# Mutating a minibinder against a Rhizobiaceae ATP-binding protein

The target is an ATP-binding protein from Rhizobiaceae, or possibly one domain of it. Its site combines a helix bearing acidic and hydrophobic side chains with a neighbouring, largely hydrophobic stretch of loops and helices.

Target sequence: MAGPSCTIEVTNGLDQLTTVQDALEDFVQNSGLDDDVRHTLLLVVEELFVNTVHYGYEEAEPDTIAISVGLRQNGDVHLTICDQARPFDASQPPRVPSGEESLEDIQIGGLGLFLVHELARQILHRRQGNSNITEVILPGVGTVA

Starting binder, 93 residues: MSLQELRYKLYRLYRRIEQGEVESPEDLTEEDVEALIEFGRSGDERFTEQFFATAILVYIAAGYLDDPEYREAIEEFRDMIASFIRELARERR

Co-folded model of the target and the binder:
Amino acid sequence: MAGPSCTIEVTNGLDQLTTVQDALEDFVQNSGLDDDVRHTLLLVVEELFVNTVHYGYEEAEPDTIAISVGLRQNGDVHLTICDQARPFDASQPPRVPSGEESLEDIQIGGLGLFLVHELARQILHRRQGNSNITEVILPGVGTVA
Amino acid sequence: MSLQELRYKLYRLYRRIEQGEVESPEDLTEEDVEALIEFGRSGDERFTEQFFATAILVYIAAGYLDDPEYREAIEEFRDMIASFIRELARERR
């Protein structure tokens, strides 16, 4: 892995989102990535993190969510999220709304993941024991000295 | 404002609405208002799958925030999204 990287571990609570976002902001600034990459990274991480916290745990048992982000040699951003939530495969394409649904009836929960799929070059998922490991490759648009 | 910045601001507005932090137009910030207006002016000519889900999220959020200042843009945007969804369903059949 060439270039800057960052790893943060937080508990499985929405109150940790600001801590995650602050670490990502630091990573972007330290990596010289532009605002477009920053906004894309923040959106993707928030969607995946919120989904894990809201839907990944049946009981409010404490868990640690590990988030790693690094800059690849080709300039792309490599994001990894590891949790011990229920199995969830974010790499599966979300359902596209049909033309027969009214816009008020469209299921909101899948639309955020749809945005992630629009923004990512690649999404991979694997389950190892009780852990979900989700990897996302996002476009990087350049480097700054 | 870049497309990615606009998309992120609208996504954040959607999340704040979903979480109950924005319950009426009075809770919108000036940045929220700017993003909604910018999106209403720009989205109709370049709908792609990459912009589609953002548009639906904004439409749903706008439906909760029936504000006269933005109503015309939101109504036109709503019609455009509905038309686009029907086109996608037809192409997949």

Binder helix 1 initially lies along target residues Asp36 to Val50, while helix 4 meets target Leu103. All structures and binding changes here are computed predictions, not measurements. Each variant is compared with its parent, the best design so far.

## R12K and A53R

Are R12K and A53R favourable or unfavourable for binding? Neither; they are predicted to be neutral, and the parent stays. Binder Lys12 preserves arginine's salt bridge to target Glu46, suggesting that either positive side chain serves. Binder Ala53 grazes target Leu111, whereas Arg53 finds no lasting partner.

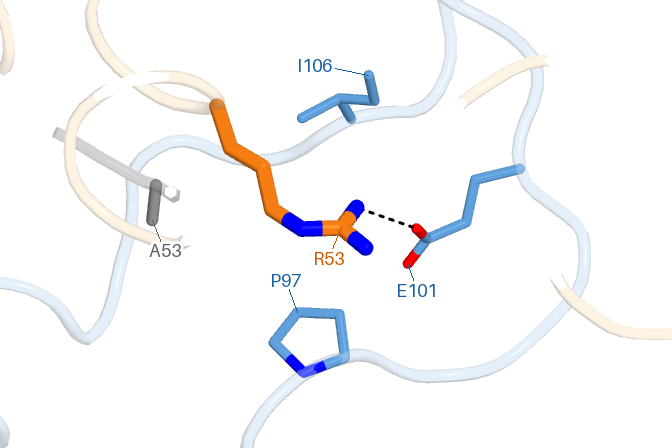
A53R near target Pro97, Glu101 and Ile106, with the old side chain gray, the new one orange and target residues blue. In every panel, a dashed line is a polar contact in that particular model; the text goes by what most predictions agree on, which may be fewer bonds.

## Y8H and R15Y

What do Y8H and R15Y do to affinity? They lower predicted affinity sharply and are dropped. In the parent, Tyr8 rests against target His39, Leu42 and Leu43, while Arg15 pairs with target Glu47 and touches Val50. The variant cannot be placed reliably, so lost aromatic surface and lost charge are only plausible causes.

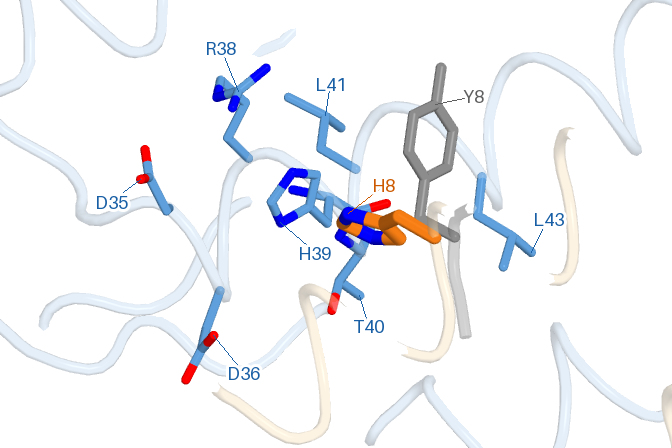
Y8H near target Asp36, His39, Thr40 and Leu43.

## Y11H and L57I

Do Y11H and L57I compromise recognition of the target? Yes, severely in the prediction, so the parent stands. Binder Tyr11 contacts target Leu43 and Glu46 and hydrogen-bonds to Glu47; binder Leu57 only brushes target Ile108. The shorter histidine may not reach tyrosine's partners, but no dependable binding arrangement emerges to check this.

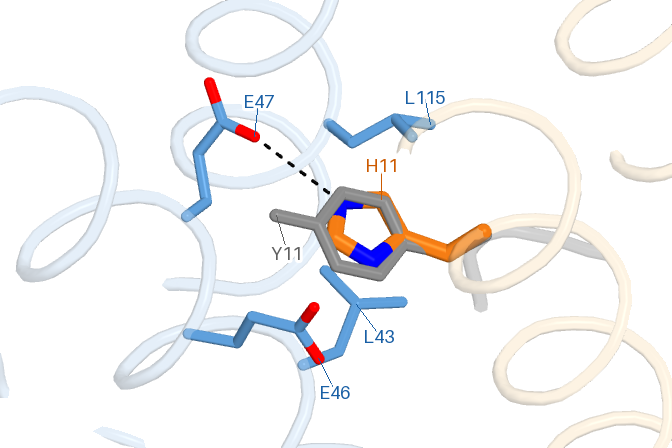
Y11H beside target Leu43, Glu46, Glu47 and Leu115.

## R15H and T54V

Compared with the parent, does the R15H and T54V variant bind better? No, predicted binding declines steeply, and it is discarded. Histidine, mostly uncharged, is probably a poor replacement for binder Arg15 opposite target Glu47. Binder Thr54 has no stable contact to lose, though Val54 could affect folding. The variant's placement is uncertain.

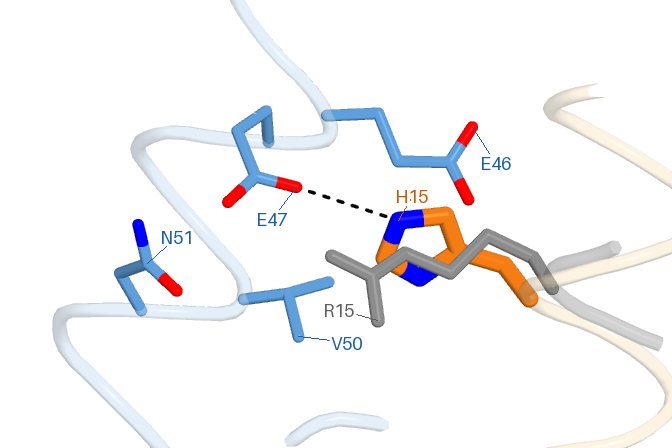
R15H beside target Glu46, Glu47, Val50 and Asn51.

## Q50N and I56M

Are Q50N and I56M favourable or unfavourable? They look neutral in the model and are not kept. Binder position 50 engages nothing steadily with either residue. Binder Ile56 skims target Ile106, while Met56 settles against target Leu111, apparently trading one hydrophobic contact for another.

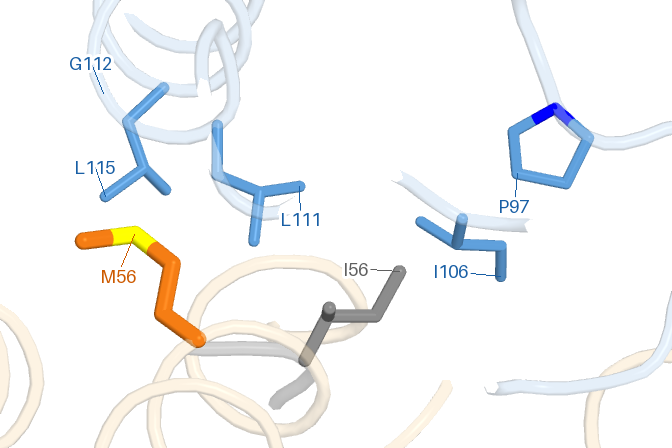
I56M among target Pro97, Ile106, Leu111 and Leu115.

## L57W and I60V

What happens to affinity with L57W and I60V? Predicted affinity is about unchanged, so the parent remains. Binder Trp57 packs against target Ile108, which leucine only grazes, but Val60 gives up isoleucine's light contacts with target Leu103 and Ile108. The larger and smaller side chains may offset each other.

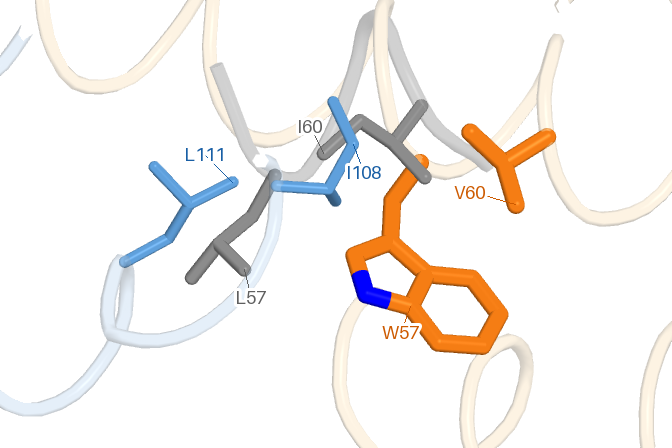
L57W and I60V near target Ile108 and Leu111.

## R15E and F51Y

Do R15E and F51Y compromise recognition? Yes, predicted recognition suffers greatly, and both are dropped. Binder Phe51 has no settled target contact, and the variant has no reliable placement. Glu15 would put negative charge opposite target Glu47. Every variant replacing binder Arg15 fares badly, which implicates its salt bridge, although each carries a second mutation.

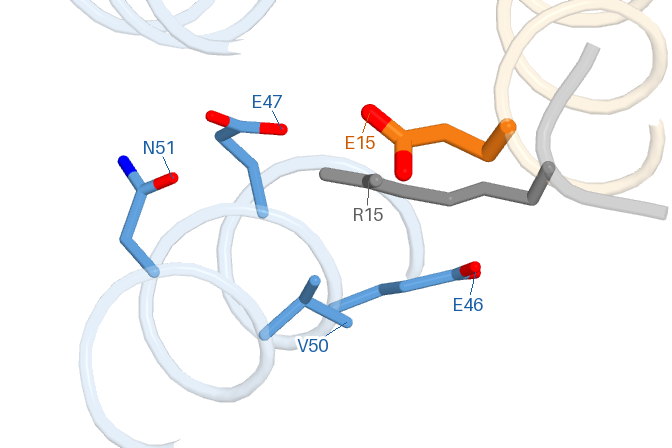
R15E beside target Glu46, Glu47, Val50 and Asn51.

## F52S and L57G

Does the F52S and L57G variant improve on the parent? No, predicted binding declines, and the parent stays. Binder position 52 makes no lasting contact before or after, Gly57 loses leucine's slight touch on target Ile108, and the binder shifts. Removing hydrophobic bulk and adding a flexible glycine may destabilise helix 3.

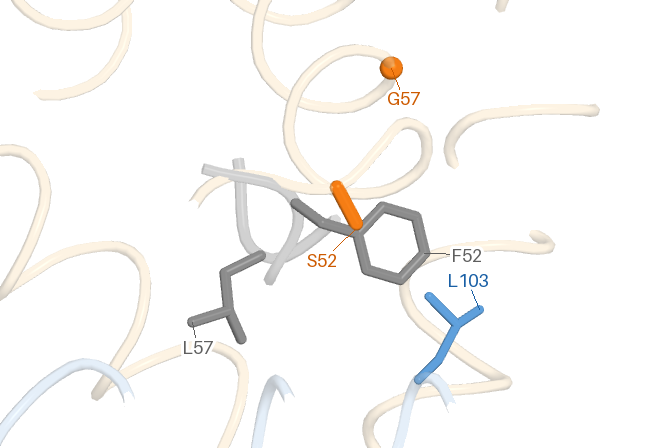
F52S and L57G with target Leu103.

## F51N and I85L

Are F51N and I85L favourable or unfavourable? They are predicted to be strongly favourable, and this variant becomes the parent. Binder Leu85 keeps isoleucine's packing against target Leu103, while Asn51, unlike phenylalanine, lightly touches target Glu118.

Elsewhere, the backbones of binder Phe52 and Ala53 gain hydrogen bonds to target Glu118, and binder Tyr11 reaches target Leu115. The altered loop may present the start of helix 3, where backbone NH groups are free, to the carboxylate. Neither mutation can be credited alone.

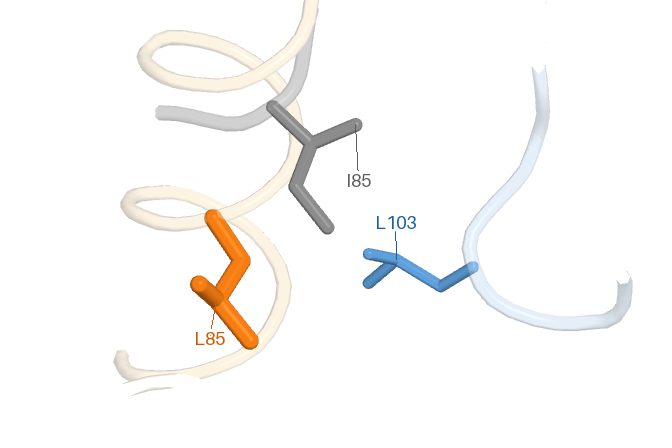
I85L beside target Leu103.

## G63L and R78K

What do G63L and R78K do to affinity? They greatly lower computed affinity and are discarded. Binder Leu63 packs against target Leu103 and Lys78 brushes it, where neither predecessor holds a contact. However, both backbone bonds to target Glu118 disappear, as does binder Ile56's packing against target Pro97. Added bulk may unseat helix 3.

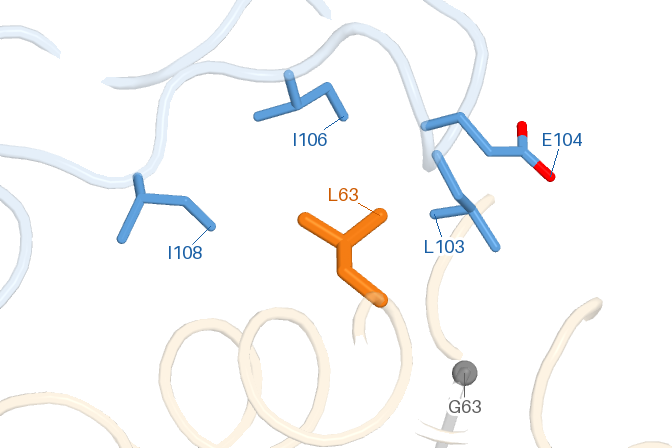
G63L near target Leu103, Glu104, Ile106 and Ile108.

## Q4P and I56L

Do Q4P and I56L compromise recognition? Yes, modelled recognition weakens, so the parent is retained. Binder Pro4 still meets target Asp36, though proline may strain helix 1. Binder Leu56 keeps target Ile106 and Leu111 but loses Pro97 and Phe114, suggesting that branching matters. Binder Phe52 also loses its bond to target Glu118, and new contacts elsewhere do not compensate.

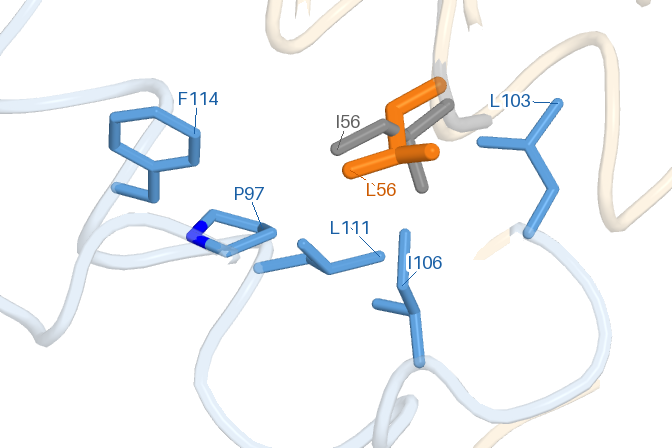
I56L among target Pro97, Ile106, Leu111 and Phe114.

## Q19F and L88H

Does the Q19F and L88H variant bind better than the parent? No, predicted binding declines, and it is set aside. Binder Phe19 adds packing against target Val50 and His54 that glutamine lacks, but binder Phe52 loses its bond to target Glu118. Binder position 88 has no steady contact either way, so histidine might instead disturb the binder's own packing.

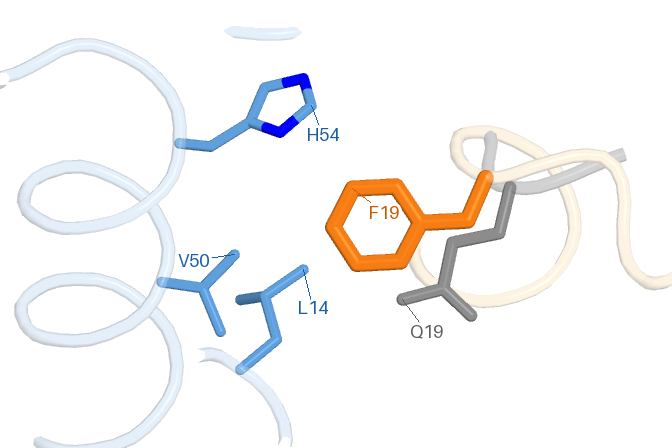
Q19F near target Leu14, Val50 and His54.

## G43L and I60V

Are G43L and I60V favourable or unfavourable? The prediction is favourable, and both pass into the new parent. Binder Val60 nestles against target Ile106, Ile108 and Leu111, where isoleucine only skims the last two. Binder Tyr14 gains a hydrogen bond to the backbone of target Gly112, and binder Tyr59 gains one to target Glu104. Binder Ile56 trades target Pro97 and Leu111 for Val96.

Binder position 43 holds no target contact, but leucine may steady helix 2 better than glycine. Since I60V looks neutral alongside L57W in the starting design, any benefit from valine probably depends on its surroundings.

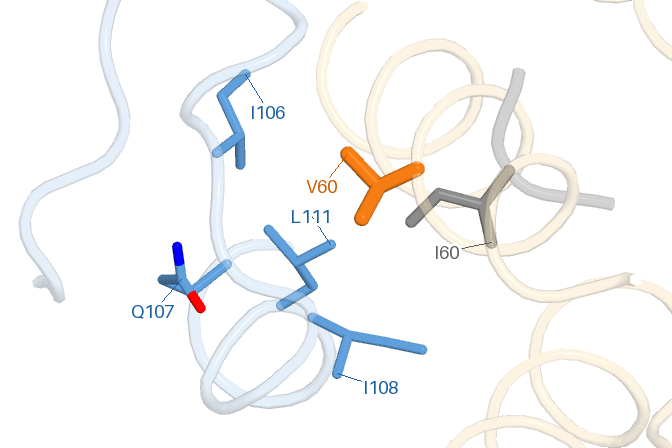
I60V beside target Ile106, Gln107, Ile108 and Leu111.

## Q4P and G63L

How do Q4P and G63L affect affinity? Predicted affinity falls sharply, and neither is kept. Binder Pro4 retains target Asp36 but cannot make glutamine's hydrogen bond to Thr40. Binder Leu63, like glycine, finds no steady partner. The binder shifts, and its Tyr11 loses target Leu115. Both mutations also appear in earlier losing pairs, so either could be responsible.

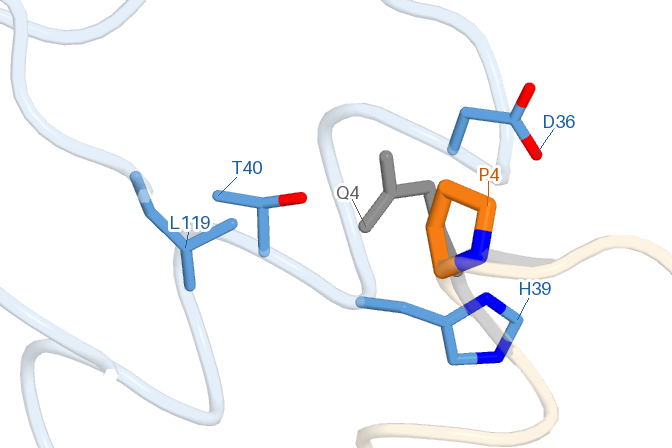
Q4P near target Asp36, His39, Thr40 and Leu119.

## F52L and R78K

Do F52L and R78K compromise recognition? Yes, predicted recognition is poorer, and the parent stands. Binder Leu52 keeps contact with target Phe114 and adds a backbone bond to Glu118. In this parent, however, Arg78 forms a salt bridge with target Glu104, whereas the shorter lysine merely grazes target Leu103. Losing that pairing may contribute.

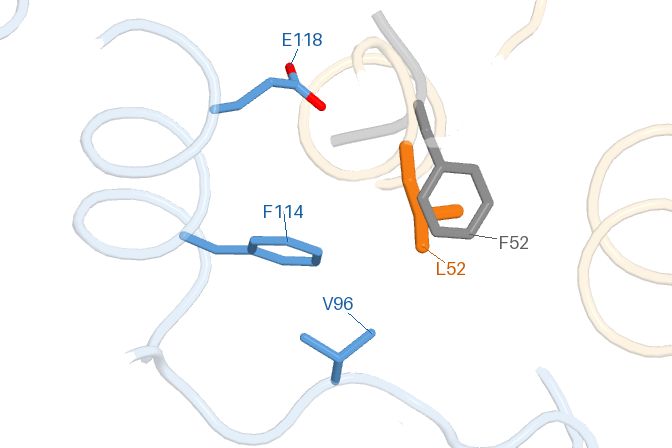
F52L near target Val96, Phe114 and Glu118.

## A53H and Y64F

Is binding better than the parent's with A53H and Y64F? No, it is predicted to decline, so both are dropped. Binder Ala53 fits against target Phe114, Leu115 and Glu118; histidine hydrogen-bonds to Glu118 but loses Leu115, perhaps through crowding. Binder Phe64 preserves tyrosine's contact with target Ile108, while binder Tyr14 loses its bonds to the backbones of target Leu111 and Gly112.

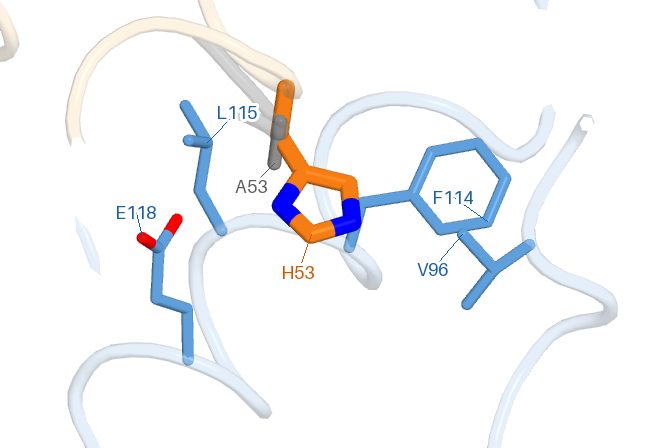
A53H beside target Val96, Phe114, Leu115 and Glu118.

## D44S and R78K

Are D44S and R78K favourable or unfavourable? They are strongly unfavourable in the model, and the parent stays. Binder Lys78 lies against target Leu103 in place of arginine's salt bridge to Glu104, and binder Tyr14, Glu18 and Ile56 each lose a contact. Binder position 44 engages the target with neither residue, so contacts cannot explain any part it plays.

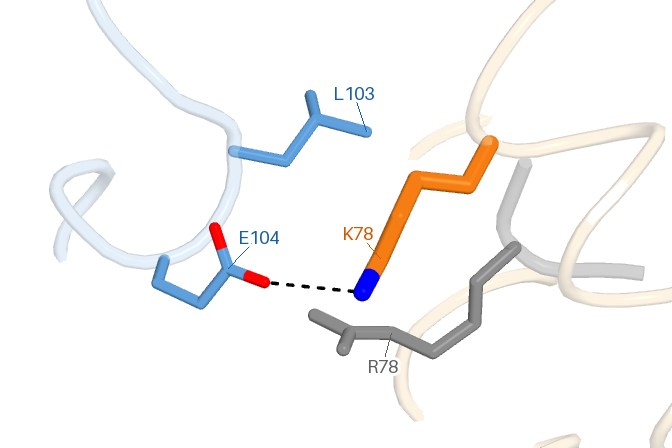
R78K beside target Leu103 and Glu104.

## F52L and Y59F

What do F52L and Y59F do to affinity? They lower predicted affinity greatly and are discarded. Binder Leu52 again keeps target Phe114 and bonds to Glu118. Binder Phe59 still meets target Leu103 but lacks the hydroxyl that bonds to Glu104. That loss is a plausible cause, although both F52L variants also lose packing at target Val96 and Ile108.

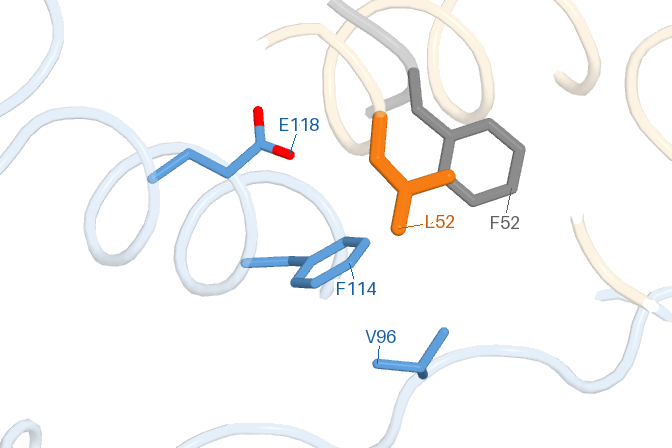
F52L with target Val96, Phe114 and Glu118.

## What this target wants from a binder

The best design carries G43L, F51N, I60V and I85L. It is predicted to bind far better than the start, with a confidently modelled interface.

Final sequence: MSLQELRYKLYRLYRRIEQGEVESPEDLTEEDVEALIEFGRSLDERFTEQNFATAILVYVAAGYLDDPEYREAIEEFRDMIASFLRELARERR

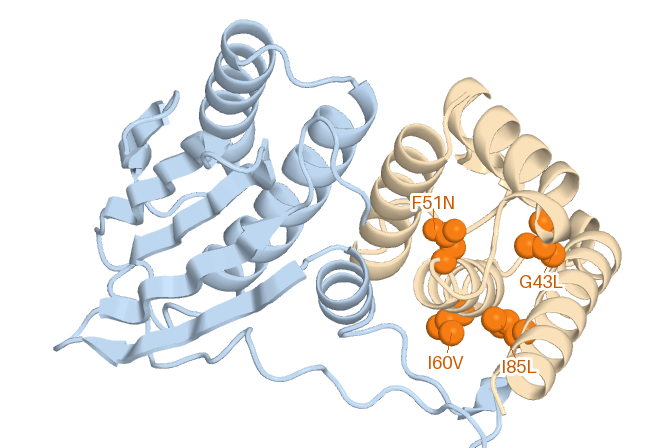
The final complex, with the target pale blue, the binder pale orange and side chains that differ from the start as orange spheres.

Because mutations come in pairs, preferences at single positions are inferences. On binder helix 1, the predictions favour tyrosines at 8 and 11 against the target helix around Leu43, arginine at 15 opposite target Glu47, and either arginine or lysine at 12 opposite target Glu46. Binder Tyr14 adds hydrogen bonds to the target backbone.

On binder helix 3, they favour closely fitted hydrophobic residues: Phe52, a small Ala53, and branched Ile56 and Val60, covering the target patch around Ile106, Leu111 and Phe114. Binder Tyr59 and Arg78 supply a hydroxyl and a positive charge to target Glu104. Binder Asn51 and Leu85 are favoured as a pair, as are Leu43 and Val60.

The predictions argue against replacing the binder's interface tyrosines with histidine, removing the charge at 15 or giving up the bonds to target Glu104. They also disfavour variants with proline at binder position 4, glycine at 57, or added bulk at 53 or 63.